Reading a Binder Interface: A Minibinder Against a Chloroflexota Nucleoside Phosphorylase Domain

The target is a nucleoside phosphorylase domain-containing protein from Chloroflexota; the sequence shown may be one domain of it. Enzymes of this family split nucleosides using phosphate. The binder is a small single-chain protein, a minibinder.

Target sequence: MIAIWGLTAERGESDTIETPFGAVKFTRGALGGWEAVFLKRSGDVRARVGASLELGAQRVIAVFTALSLRPEKSEGALLAPADVLDQTRAGPTTFFEGRGVGYVQMTPPFCPQLRAALLQELPADARVDTIVAACPARPITPAEARAWSALGAHAAAWGLAPEWSLARELERCYAPLLVVGESTKAALSVLENALMGVENEPKCGCSRLNPGARRVLGDDRRAWVRSGAAAHGDD

Starting binder sequence: SEESRRNLRRLIERMEEELEELRRRGYRILEVEIAEDGYGNHPIFIEFRDRRGRLWVRLIYLDALGNIVVIEGEVDE

The two are predicted to dock like this:
């Protein structure tokens, strides 16, 4: 099972799943030989991340439109980031607020195995250690664009944070795919081809990202989500 | 690697300092774990009870810049 965020399935059954953080709408479908669930980016981001877990999706591919911070990248160019420069300040950024556990070391921040599969479907000039700036929920200024480019960011995207860090806390294989411009349409065929190359058995370390939470709350990651909801007074 | 062994040694040295501090406070140390995550990092967990019997975990880890960070939090029972 793979979860897809930021694309709409053209065919498949639509449904809703309940989480401790609210309801999430999704469509069951197929992509690249995988059973896939296409989740909407609406409502609480913790609900969407928790929903992917409840639906049995160990792997998550998150598609974003992006602004290029490099002049050579044109509309429709695709990028698979290796790393993130988080420029957001809004929370919540964790399921473990006030718990003292559930720390994840973000090295690497994204699943290298999923990223490698995406890179195989991209042109050679996209096969670099792309850094994405995670933007606050507003338009950026010209000074921000220049500063983040000077710091090494290749692109800027909205909605990436805190989605990525929450997914990593739940030990998900998470990888972003960026499309320069205003439409994610160019991502579909690339993602279909990339997923055909993804092995059923994961060989990455993502399922062991959060040993602290496992030690305290056990191996059932649903309990981690419920504990996070209880800490925020969602009794 | 030699860098990985040096980093683990630094973490263990800090762990010993933290254990000594907890003993000086009269806290009950329950368990110490030097973990390994899926990417070769070694977070260290110290589980202890304070004088009121509250359960805590203290975490010692290397950040992305190679600095030792120590944080802790109470664990709900």
């Amino acid at each position: 099972m793979i979860a897809i965020w930021g694309l709409t399935a053209e065919r498949g059954e639509s449904d809703t799943i309940e989480t401790p953080f609210g309801a999430v709408k999704f469509t069951r479908g197929a992509l690249g030989g995988w059973e896939a669930v296409f989740l909407k980016r609406s409502g609480d981001v913790r609900a969407r991340v928790g929903a992917s877990l409840e639906l049995g999706a160990q792997r998550v591919i998150a598609v974003f439109t992006a602004l290029s911070l490099r002049p050579e990248k044109s509309e429709g160019a695709l990028l698979a980031p290796a790393d993130v420069l988080d420029q957001t300040r809004a929370g919540p950024t964790t399921f473990f607020e006030g718990r003292g556990v559930g720390y994840v070391q973000m090295t690497p921040p994204f699943c290298p195995q999923l990223r490698a599969a995406l890179l195989q479907e991209l042109p050679a000039d996209a096969r670099v250690d792309t850094i994405v700036a995670a933007c606050p929920a507003r338009p950026i200024t010209p000074a921000e664009a220049r500063a983040w480019s000077a710091l090494g960011a290749h692109a800027a995207a909205w909605g990436l944070a805190p989605e990525w860090s929450l997914a990593r806390e739940l030990e998900r294989c998470y990888a972003p795919l960026l499309v320069v411009g205003e439409s994610t349409k160019a991502a579909l065929s690339v993602l279909e081809n990339a997923l055909m190359g993804v092995e059923n058995e994961p060989k990455c370390g993502c399922s062991r990202l959060n040993p602290g939470a496992r030690r305290v709350l056990g191996d059932d990651r649903r309990a981690w989500v419920r504990s996070g909801a209880a800490a925020h007074g969602d009794d | 690697s030699e860098e990985s062994r040096r980093n683990l040694r630094r973490l263990i040295e800090r762990m010993e300092e933290e254990l000594e501090e907890l003993r000086r406070r009269g806290y009950r140390i329950l368990e110490v774990e030097i973990a390994e995550d899926g990417y070769g990092n070694h977070p260290i967990f110290i589980e202890f009870r304070d004088r009121r019997g509250r359960l805590w975990v203290r975490l010692i880890y290397l950040d992305a810049l190679g600095n030792i960070v120590v944080i802790e939090g109470e664990v709900d029972e």

The site on the target combines loops and helix. One loop runs from Phe96 to Tyr103 and is rich in glycine, with Arg99 as its charged member. Nearby lie Gln105, Thr107 and Pro108, then a second loop from Cys204 to Leu209. The helical part offers Pro112, Arg168, Pro211, Gly212 and Arg215. The binder meets this surface mainly with its strands and the loop around Gly38 and Tyr39. Both the structures and the effects on binding described here come from computer models of the interface, not from laboratory measurement. Each mutant is compared with the baseline, meaning the best design so far; at first, this is the starting binder.

1. The first mutant carries two replacements, Phe45 to Tyr and Gly73 to Glu. Phe45, on the binder's strand 2, packs on target Pro211 and Gly212. Gly73, on strand 4, comes near Gly100 but makes little of it. Binding is evaluated for the pair, which is predicted to help. The side chain of Tyr45 now hydrogen-bonds to the backbone of Gly212 and packs on Gly212 and Arg215, while that of Glu73 hydrogen-bonds to the backbone of Gly98 and Gly100. A likely reason is that both new side chains bring polar groups to exposed target backbone, though the two effects are not separated. Tyr45 and Glu73 both enter the baseline.

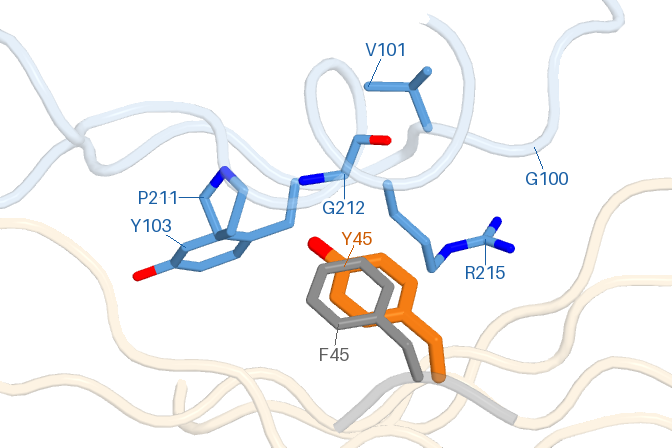
Close-up of Phe45 to Tyr, with the old side chain in gray, the new one in orange and target residues including Pro211, Gly212 and Arg215 in blue. These views use one predicted model apiece and draw its polar contacts as dashes; the discussion ignores those that don't recur across predictions.

2. The next mutant combines Glu33 to Ile, Glu36 to Tyr and Tyr45 to Leu. Glu33, on strand 1, packs on target Arg215; Glu36, on the same strand, only grazes Arg208 and Pro211; Tyr45 holds the Gly212 backbone and packs on Arg215. Predicted affinity class for this set: severely compromised. The model settles on no reliable placement, so new contacts cannot be read. Leu45 cannot form the hydrogen bond that Tyr45 makes, which may contribute, but the three replacements cannot be told apart. The baseline stands.

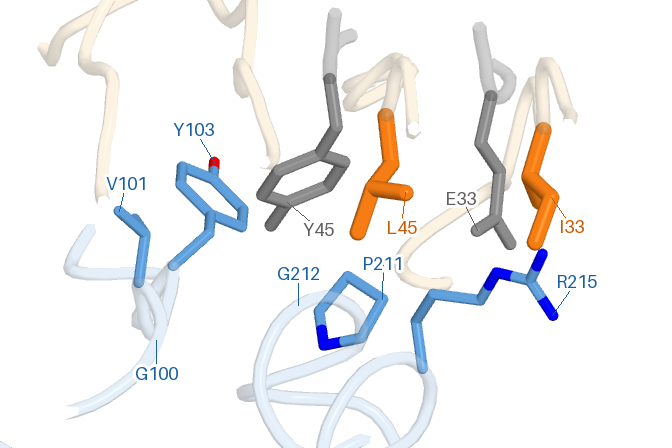
Close-up of Tyr45 to Leu and Glu33 to Ile, near target residues Gly212 and Arg215.

3. Here Gly38 becomes Phe and Glu74 becomes Ala. Gly38 sits in the loop after strand 1, where its backbone pairs with the backbone of target Arg208. Glu74, on strand 4, has only a slight contact with Gly98. Standing of this substitution set against the baseline: it is predicted to underperform by a wide margin. The mutant's pose is too uncertain to interpret. One inference is that a large side chain, where glycine has none, disturbs the close backbone pairing. The baseline is unchanged.

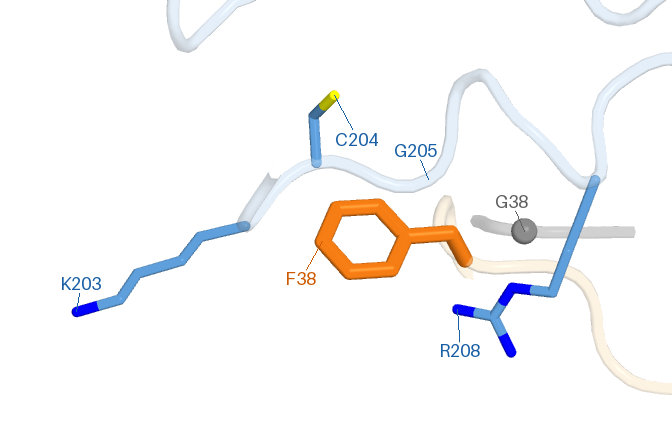
Close-up of Gly38 to Phe, near target residues Gly205 and Arg208.

4. Three replacements come together: Ala35 to Asp, Gly38 to Ala and Val75 to Glu. Ala35, on strand 1, packs on target Pro211; Gly38 pairs with Arg208 through its backbone; Val75, in the loop after strand 4, lies lightly against Gly98, Arg99 and Gly100. Predicted affinity for the target after these changes is greatly reduced. Again the model offers no dependable view of the new interface. Asp35 would set a charge against nonpolar Pro211, a plausible penalty, but its share of the loss is unknown. None of the three is kept.

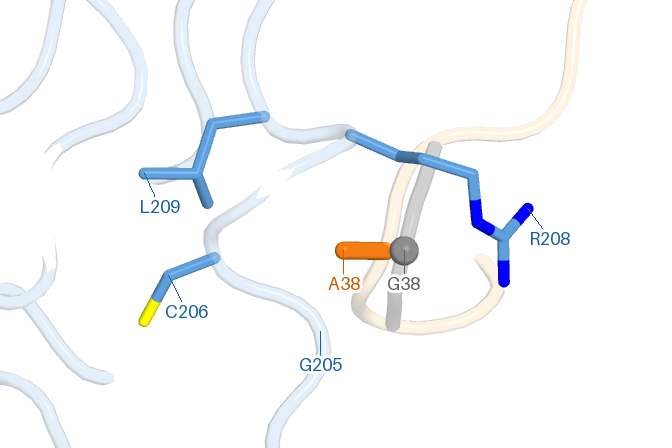
Close-up of Gly38 to Ala, with the mutant laid onto the earlier design's pose, near target residues Gly205 and Arg208.

5. This mutant pairs Glu36 to Leu with Glu73 to Asp. Glu36 has only marginal contact with target Arg208 and Pro211, whereas the side chain of Glu73 hydrogen-bonds to the backbone of Gly98 and Gly100. The mutant is predicted to lose affinity. Leu36 finds no lasting partner on the target. Asp73 packs on Gly98, Arg99 and Gly100 but keeps a hydrogen bond only to the backbone of Gly100. Aspartate carries the same charge on a shorter side chain, so reduced reach is a reasonable inference. Binder Tyr39 also exchanges its hydrogen bond to the Gly205 backbone for one to Arg168. The baseline keeps Glu36 and Glu73.

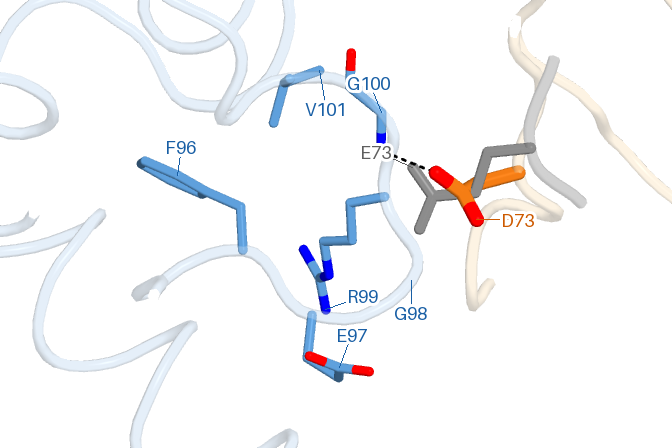
Close-up of Glu73 to Asp, near target residues Gly98, Arg99 and Gly100.

6. The replacements are Tyr39 to Glu and Glu47 to Asp. Tyr39, in the loop after strand 1, packs on target Gln105, Pro112, Gly205, Cys206 and Leu209, and its side chain hydrogen-bonds to the Gly205 backbone. Glu47, on strand 2, scarcely meets Arg215. Let's talk about this pair: it is predicted to hurt binding. Asp47 does form a salt bridge with Arg215, but Glu39 keeps only faint contacts with Thr107, Pro108, Gly205 and Leu209. The likely cost is the loss of a broad aromatic surface, which the new salt bridge does not appear to repay. Both replacements are dropped.

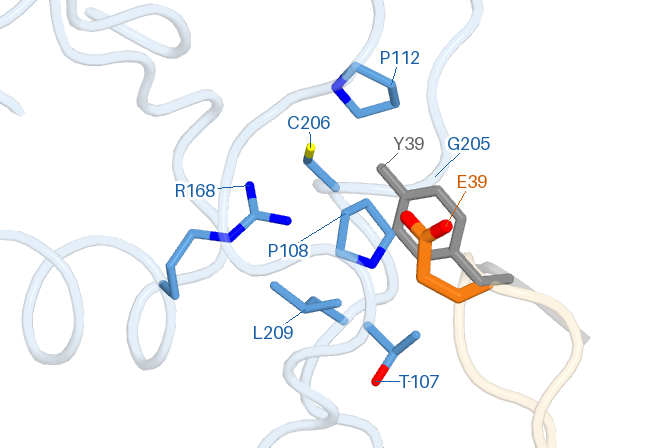
Close-up of Tyr39 to Glu, near target residues Pro108, Pro112, Gly205 and Leu209.

7. Gly38 to Asn, Tyr39 to Phe and Tyr45 to Lys are made together. Gly38 supplies the backbone pairing with target Arg208, Tyr39 covers the patch from Gln105 to Leu209, and Tyr45 sits against Gly212 and Arg215. Binding is evaluated for the set, which is predicted to hurt it badly. No trustworthy arrangement emerges, so the fate of each contact is unclear. Lys45 would bring positive charge toward Arg215, and repulsion there may contribute. Because Phe39 never appears without the other two, the value of the Tyr39 hydroxyl alone remains open. The baseline stays as it is.

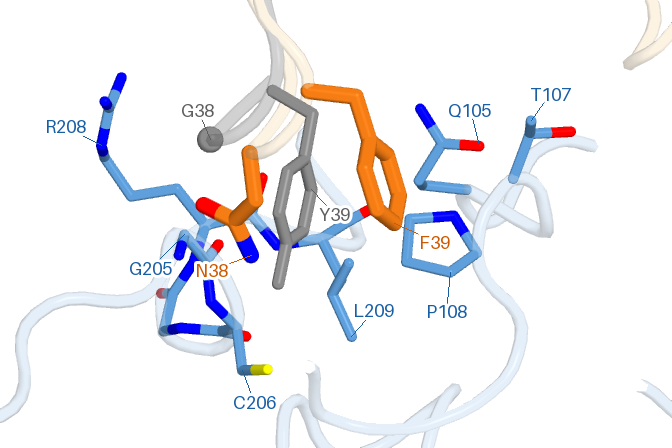
Close-up of Tyr39 to Phe and Gly38 to Asn, with the mutant laid onto the earlier design's pose, near target residues Gly205, Arg208 and Leu209.

8. Two positions return to their starting residues, Tyr45 to Phe and Glu73 to Gly, while Asp76 becomes Arg. Tyr45 and Glu73 both hydrogen-bond to target backbone through their side chains; Asp76, in the loop after strand 4, pairs with Gly98 through its own backbone. Predicted affinity class for the mutant: compromised. Phe45 packs on Pro211, Gly212 and Arg215, Gly73 barely reaches Gly100, and Arg76 lies close to the like-charged Arg99. Binder Glu31 and Glu47 gain salt bridges with Arg215, yet the prediction still falls. Loss of the two side-chain hydrogen bonds is a plausible reason. The baseline retains Tyr45, Glu73 and Asp76.

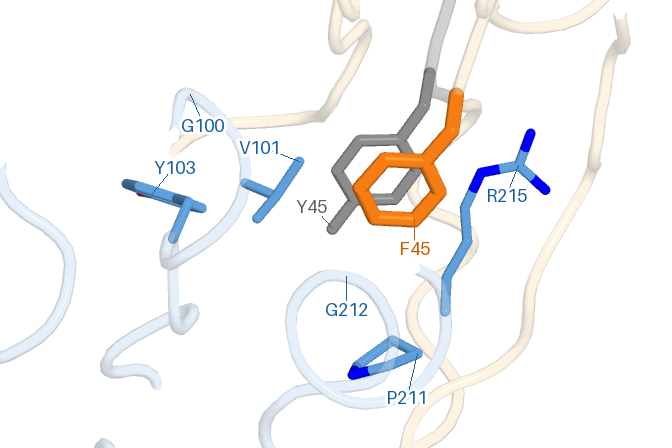
Close-up of Tyr45 to Phe, near target residues Pro211, Gly212 and Arg215.

9. Tyr39 becomes Arg and Glu73 becomes Asn. Tyr39 packs across Pro112, Cys206 and Leu209, among other target residues, and Glu73 holds the backbone of Gly98 and Gly100. Standing against the baseline: this set is predicted to underperform it heavily. The modelled interface is not firm enough to show what replaces the old contacts. Arg39 would put a charged chain where an aromatic ring covers largely nonpolar residues, a likely mismatch, although Asn73 may share the blame. Neither replacement is adopted.

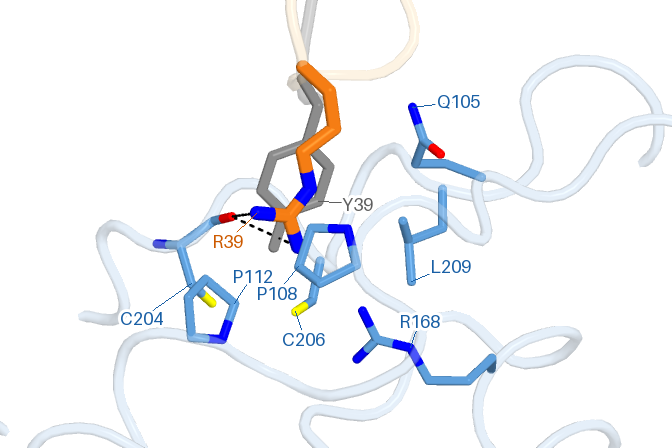
Close-up of Tyr39 to Arg, near target residues Pro108, Pro112, Cys206 and Leu209.

10. The set is Pro43 to Gln, Ile71 to Tyr and Asp76 to Arg. Pro43, on strand 2, packs on target Tyr103; Ile71, on strand 4, has no steady partner; Asp76 pairs backbone to backbone with Gly98. Predicted affinity for the target after these replacements is improved. Gln43 now packs on Gln105 and Tyr71 on Tyr103. Arg76 keeps the backbone pairing and adds a side-chain hydrogen bond to the backbone of Glu97, despite its closeness to Arg99. The new aromatic contact at Tyr103 is one likely contributor. Arg76 also belonged to a mutant predicted to be weaker, so it earns no separate credit. Gln43, Tyr71 and Arg76 join the baseline.

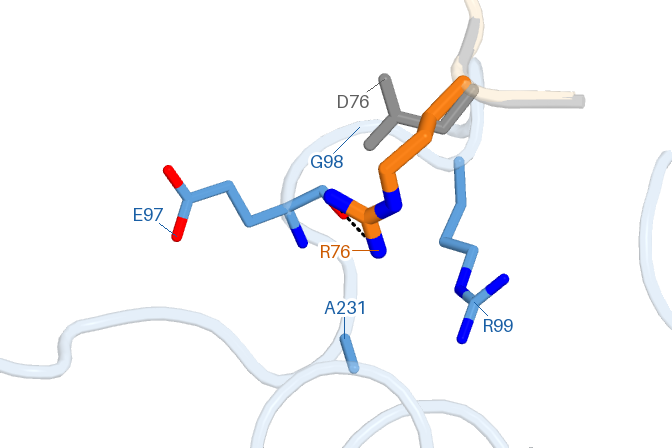
Close-up of Asp76 to Arg, near target residues Glu97, Gly98 and Arg99.

11. Now Ala35 becomes Val, Leu59 becomes Tyr and Val75 becomes Gln. Ala35 packs on target Pro211, Leu59, on strand 3, packs on Gly102, and Val75 packs on Arg99. The mutant is predicted to lose a great deal of affinity. Val35 still packs on Pro211, and Tyr59 even gains a side-chain hydrogen bond to the Gly100 backbone, but Gln75 touches Arg99 only weakly. Binder Gln43 and Tyr61 lose their packing on Gln105, and Val57 loses Gly100. The bulk of Tyr59 may unsettle its neighbors, but the contacts do not fully explain so large a drop. The baseline keeps Ala35, Leu59 and Val75.

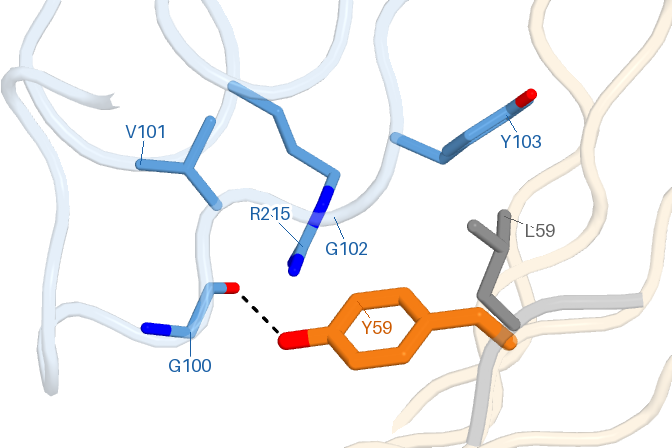
Close-up of Leu59 to Tyr, near target residues Gly100, Val101 and Gly102.

12. Gly38 to Ala, Tyr45 to Phe and Tyr71 to Ala are combined. Gly38 pairs with the backbone of target Arg208, Tyr45 hydrogen-bonds to the Gly212 backbone, and Tyr71 packs on Tyr103. Let's talk about this set: it is predicted to hurt binding severely. The whole binder shifts on the target. Ala38 has only weak contact with Gly205 and Arg208, Phe45 packs on Pro211, Gly212 and Arg215, and Ala71 rests on Gly100. Glu31 and Glu33 form salt bridges with Arg215, but Ala35 leaves Pro211. Losing the aromatic ring at position 71 probably weakens the hold on Tyr103, though the three changes remain entangled. The baseline is untouched.

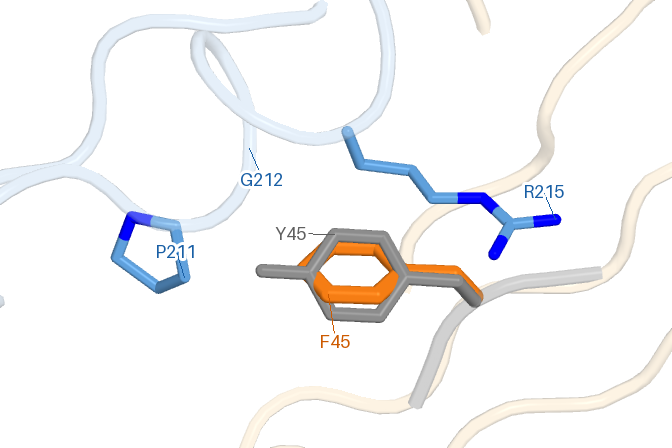
Close-up of Tyr45 to Phe, with the old binder laid onto the new pose, near target residues Pro211, Gly212 and Arg215.

13. Leu59 becomes Met, Gly66 becomes Lys and Asn67 becomes Arg. Leu59 packs on target Gly102; Gly66 and Asn67, both on strand 4, have no steady contact with the target. Binding is evaluated for the set, which is predicted to help. Met59 packs on both Gly102 and Tyr103, Tyr71 adds contact with Gly102, and Glu73 gains a side-chain hydrogen bond to the Arg99 backbone. The longer, still nonpolar Met59 plausibly explains the extra reach. Lys66 and Arg67 still touch nothing steadily, so the contacts do not reveal what they contribute. Met59, Lys66 and Arg67 enter the baseline.

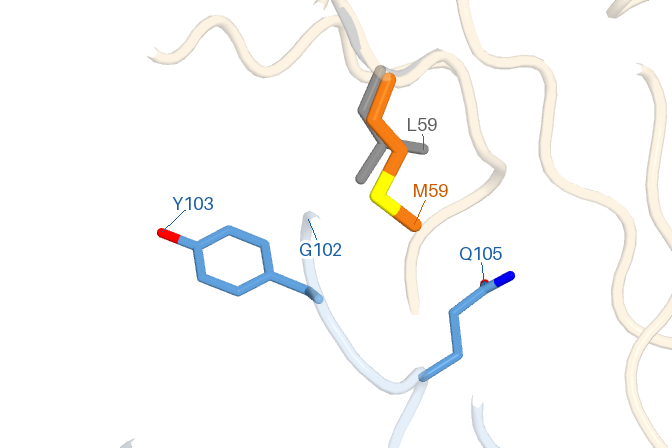
Close-up of Leu59 to Met, near target residues Gly102 and Tyr103.

14. The replacements are Gly38 to Asp, Tyr45 to Thr and Arg76 to Asp. Gly38 pairs with the backbone of target Arg208, Tyr45 serves Gly212 and Arg215, and Arg76 packs on Gly98 while pairing with its backbone. Predicted affinity class for the mutant: drastically compromised. Its placement is left unresolved. Thr45 is polar but small and has no ring, so lost packing is a fair inference. Asp76 was the starting residue, which makes it a less obvious culprit. The baseline holds.

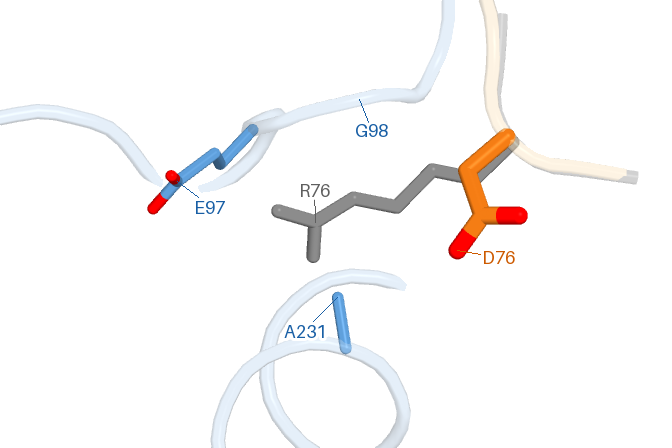
Close-up of Arg76 to Asp, with the mutant laid onto the earlier design's pose, near target residues Glu97 and Gly98.

15. Met59 to Glu, Glu73 to Met and Val75 to Glu are tried at once. Met59 packs on target Gly102 and Tyr103, Glu73 hydrogen-bonds to the backbone of Gly98 and Arg99, and Val75 packs on Arg99. Standing against the baseline: the set is predicted to fall far behind it. No new contacts can be assigned with confidence. The set places a charge where a nonpolar chain packs and a nonpolar chain where an acid hydrogen-bonds, a likely double mismatch. All three original residues remain.

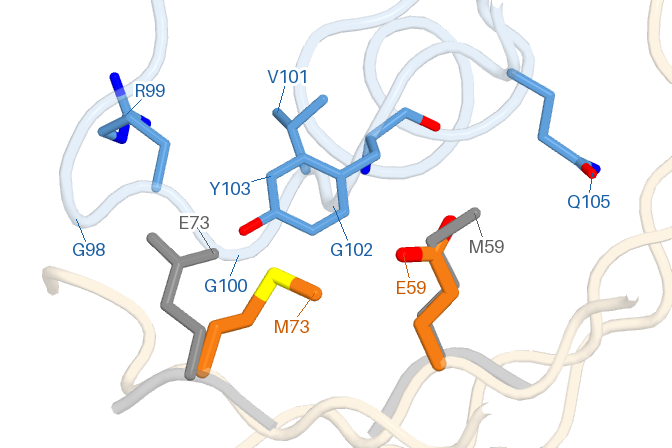
Close-up of Glu73 to Met and Met59 to Glu, with the mutant laid onto the earlier design's pose, near target residues Gly98, Arg99, Gly102 and Tyr103.

16. Glu33 becomes Lys and Glu74 becomes Gln. Glu33 packs on target Arg215, and Glu74 makes a slight contact with Gly98. Predicted affinity for the target after the pair is reduced. Lys33 still packs on Arg215, and Gln74 touches Gly98 as lightly as before; Glu73 even gains a hydrogen bond to the Gly100 backbone. The likely problem is charge, since lysine sets positive against positive where glutamate offered attraction. Neither replacement is carried forward.

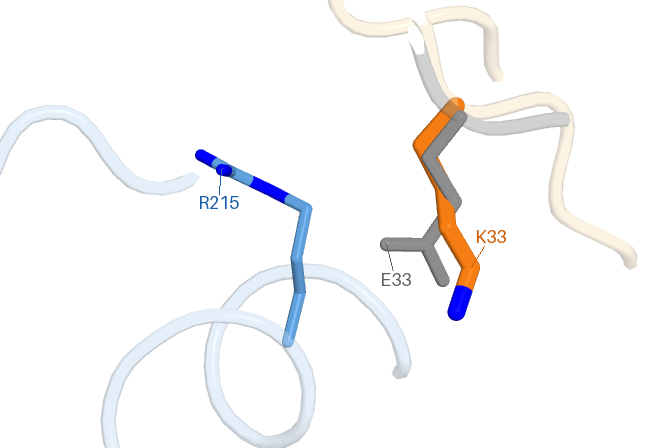
Close-up of Glu33 to Lys, near target residue Arg215.

The overall best design is therefore the mutant from paragraph 13. It differs from the starting binder by Pro43 to Gln, Phe45 to Tyr, Leu59 to Met, Gly66 to Lys, Asn67 to Arg, Ile71 to Tyr, Gly73 to Glu and Asp76 to Arg, and is predicted to bind far better than the start.

Final binder sequence: SEESRRNLRRLIERMEEELEELRRRGYRILEVEIAEDGYGNHQIYIEFRDRRGRLWVRMIYLDALKRIVVYEEEVRE

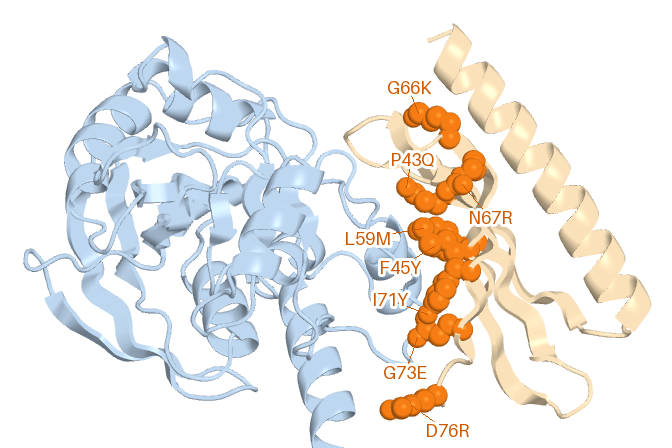
The whole final complex, with the target in pale blue, the binder in pale orange and the side chains that differ from the start as orange spheres.

What does this target want from a binder? The predictions favor a broad aromatic residue at position 39, where tyrosine covers Pro108, Pro112, Cys206 and Leu209; sets with glutamate, arginine or phenylalanine there all fare worse, though each includes other changes. At position 45 they favor tyrosine, which both packs near Arg215 and hydrogen-bonds to the Gly212 backbone. Leucine, lysine, threonine and phenylalanine all appear in weaker sets.

Against the glycine-rich loop, position 73 favors glutamate, whose side chain reaches the target backbone; aspartate, glycine, asparagine and methionine all accompany losses. Positions 59 and 71 form a neighboring patch around Gly102 and Tyr103. Methionine suits the first and tyrosine the second, while glutamate or tyrosine at 59 and alanine at 71 belong to poorer sets.

Gly38 is best left alone: every set that replaces it is predicted to be far worse, perhaps because its backbone pairs so closely with Arg208. Ala35 and Val75 also look safer unchanged. Near Arg215, acidic residues at positions 31 and 33 are sensible and added positive charge is best avoided, but new salt bridges there do not rescue a mutant that loses packing elsewhere. Arginine at position 76 works in the final design, yet its own effect is unsettled, as is that of Lys66 and Arg67. Because nearly every lesson comes from combined replacements, testing these positions one at a time would be the natural next step.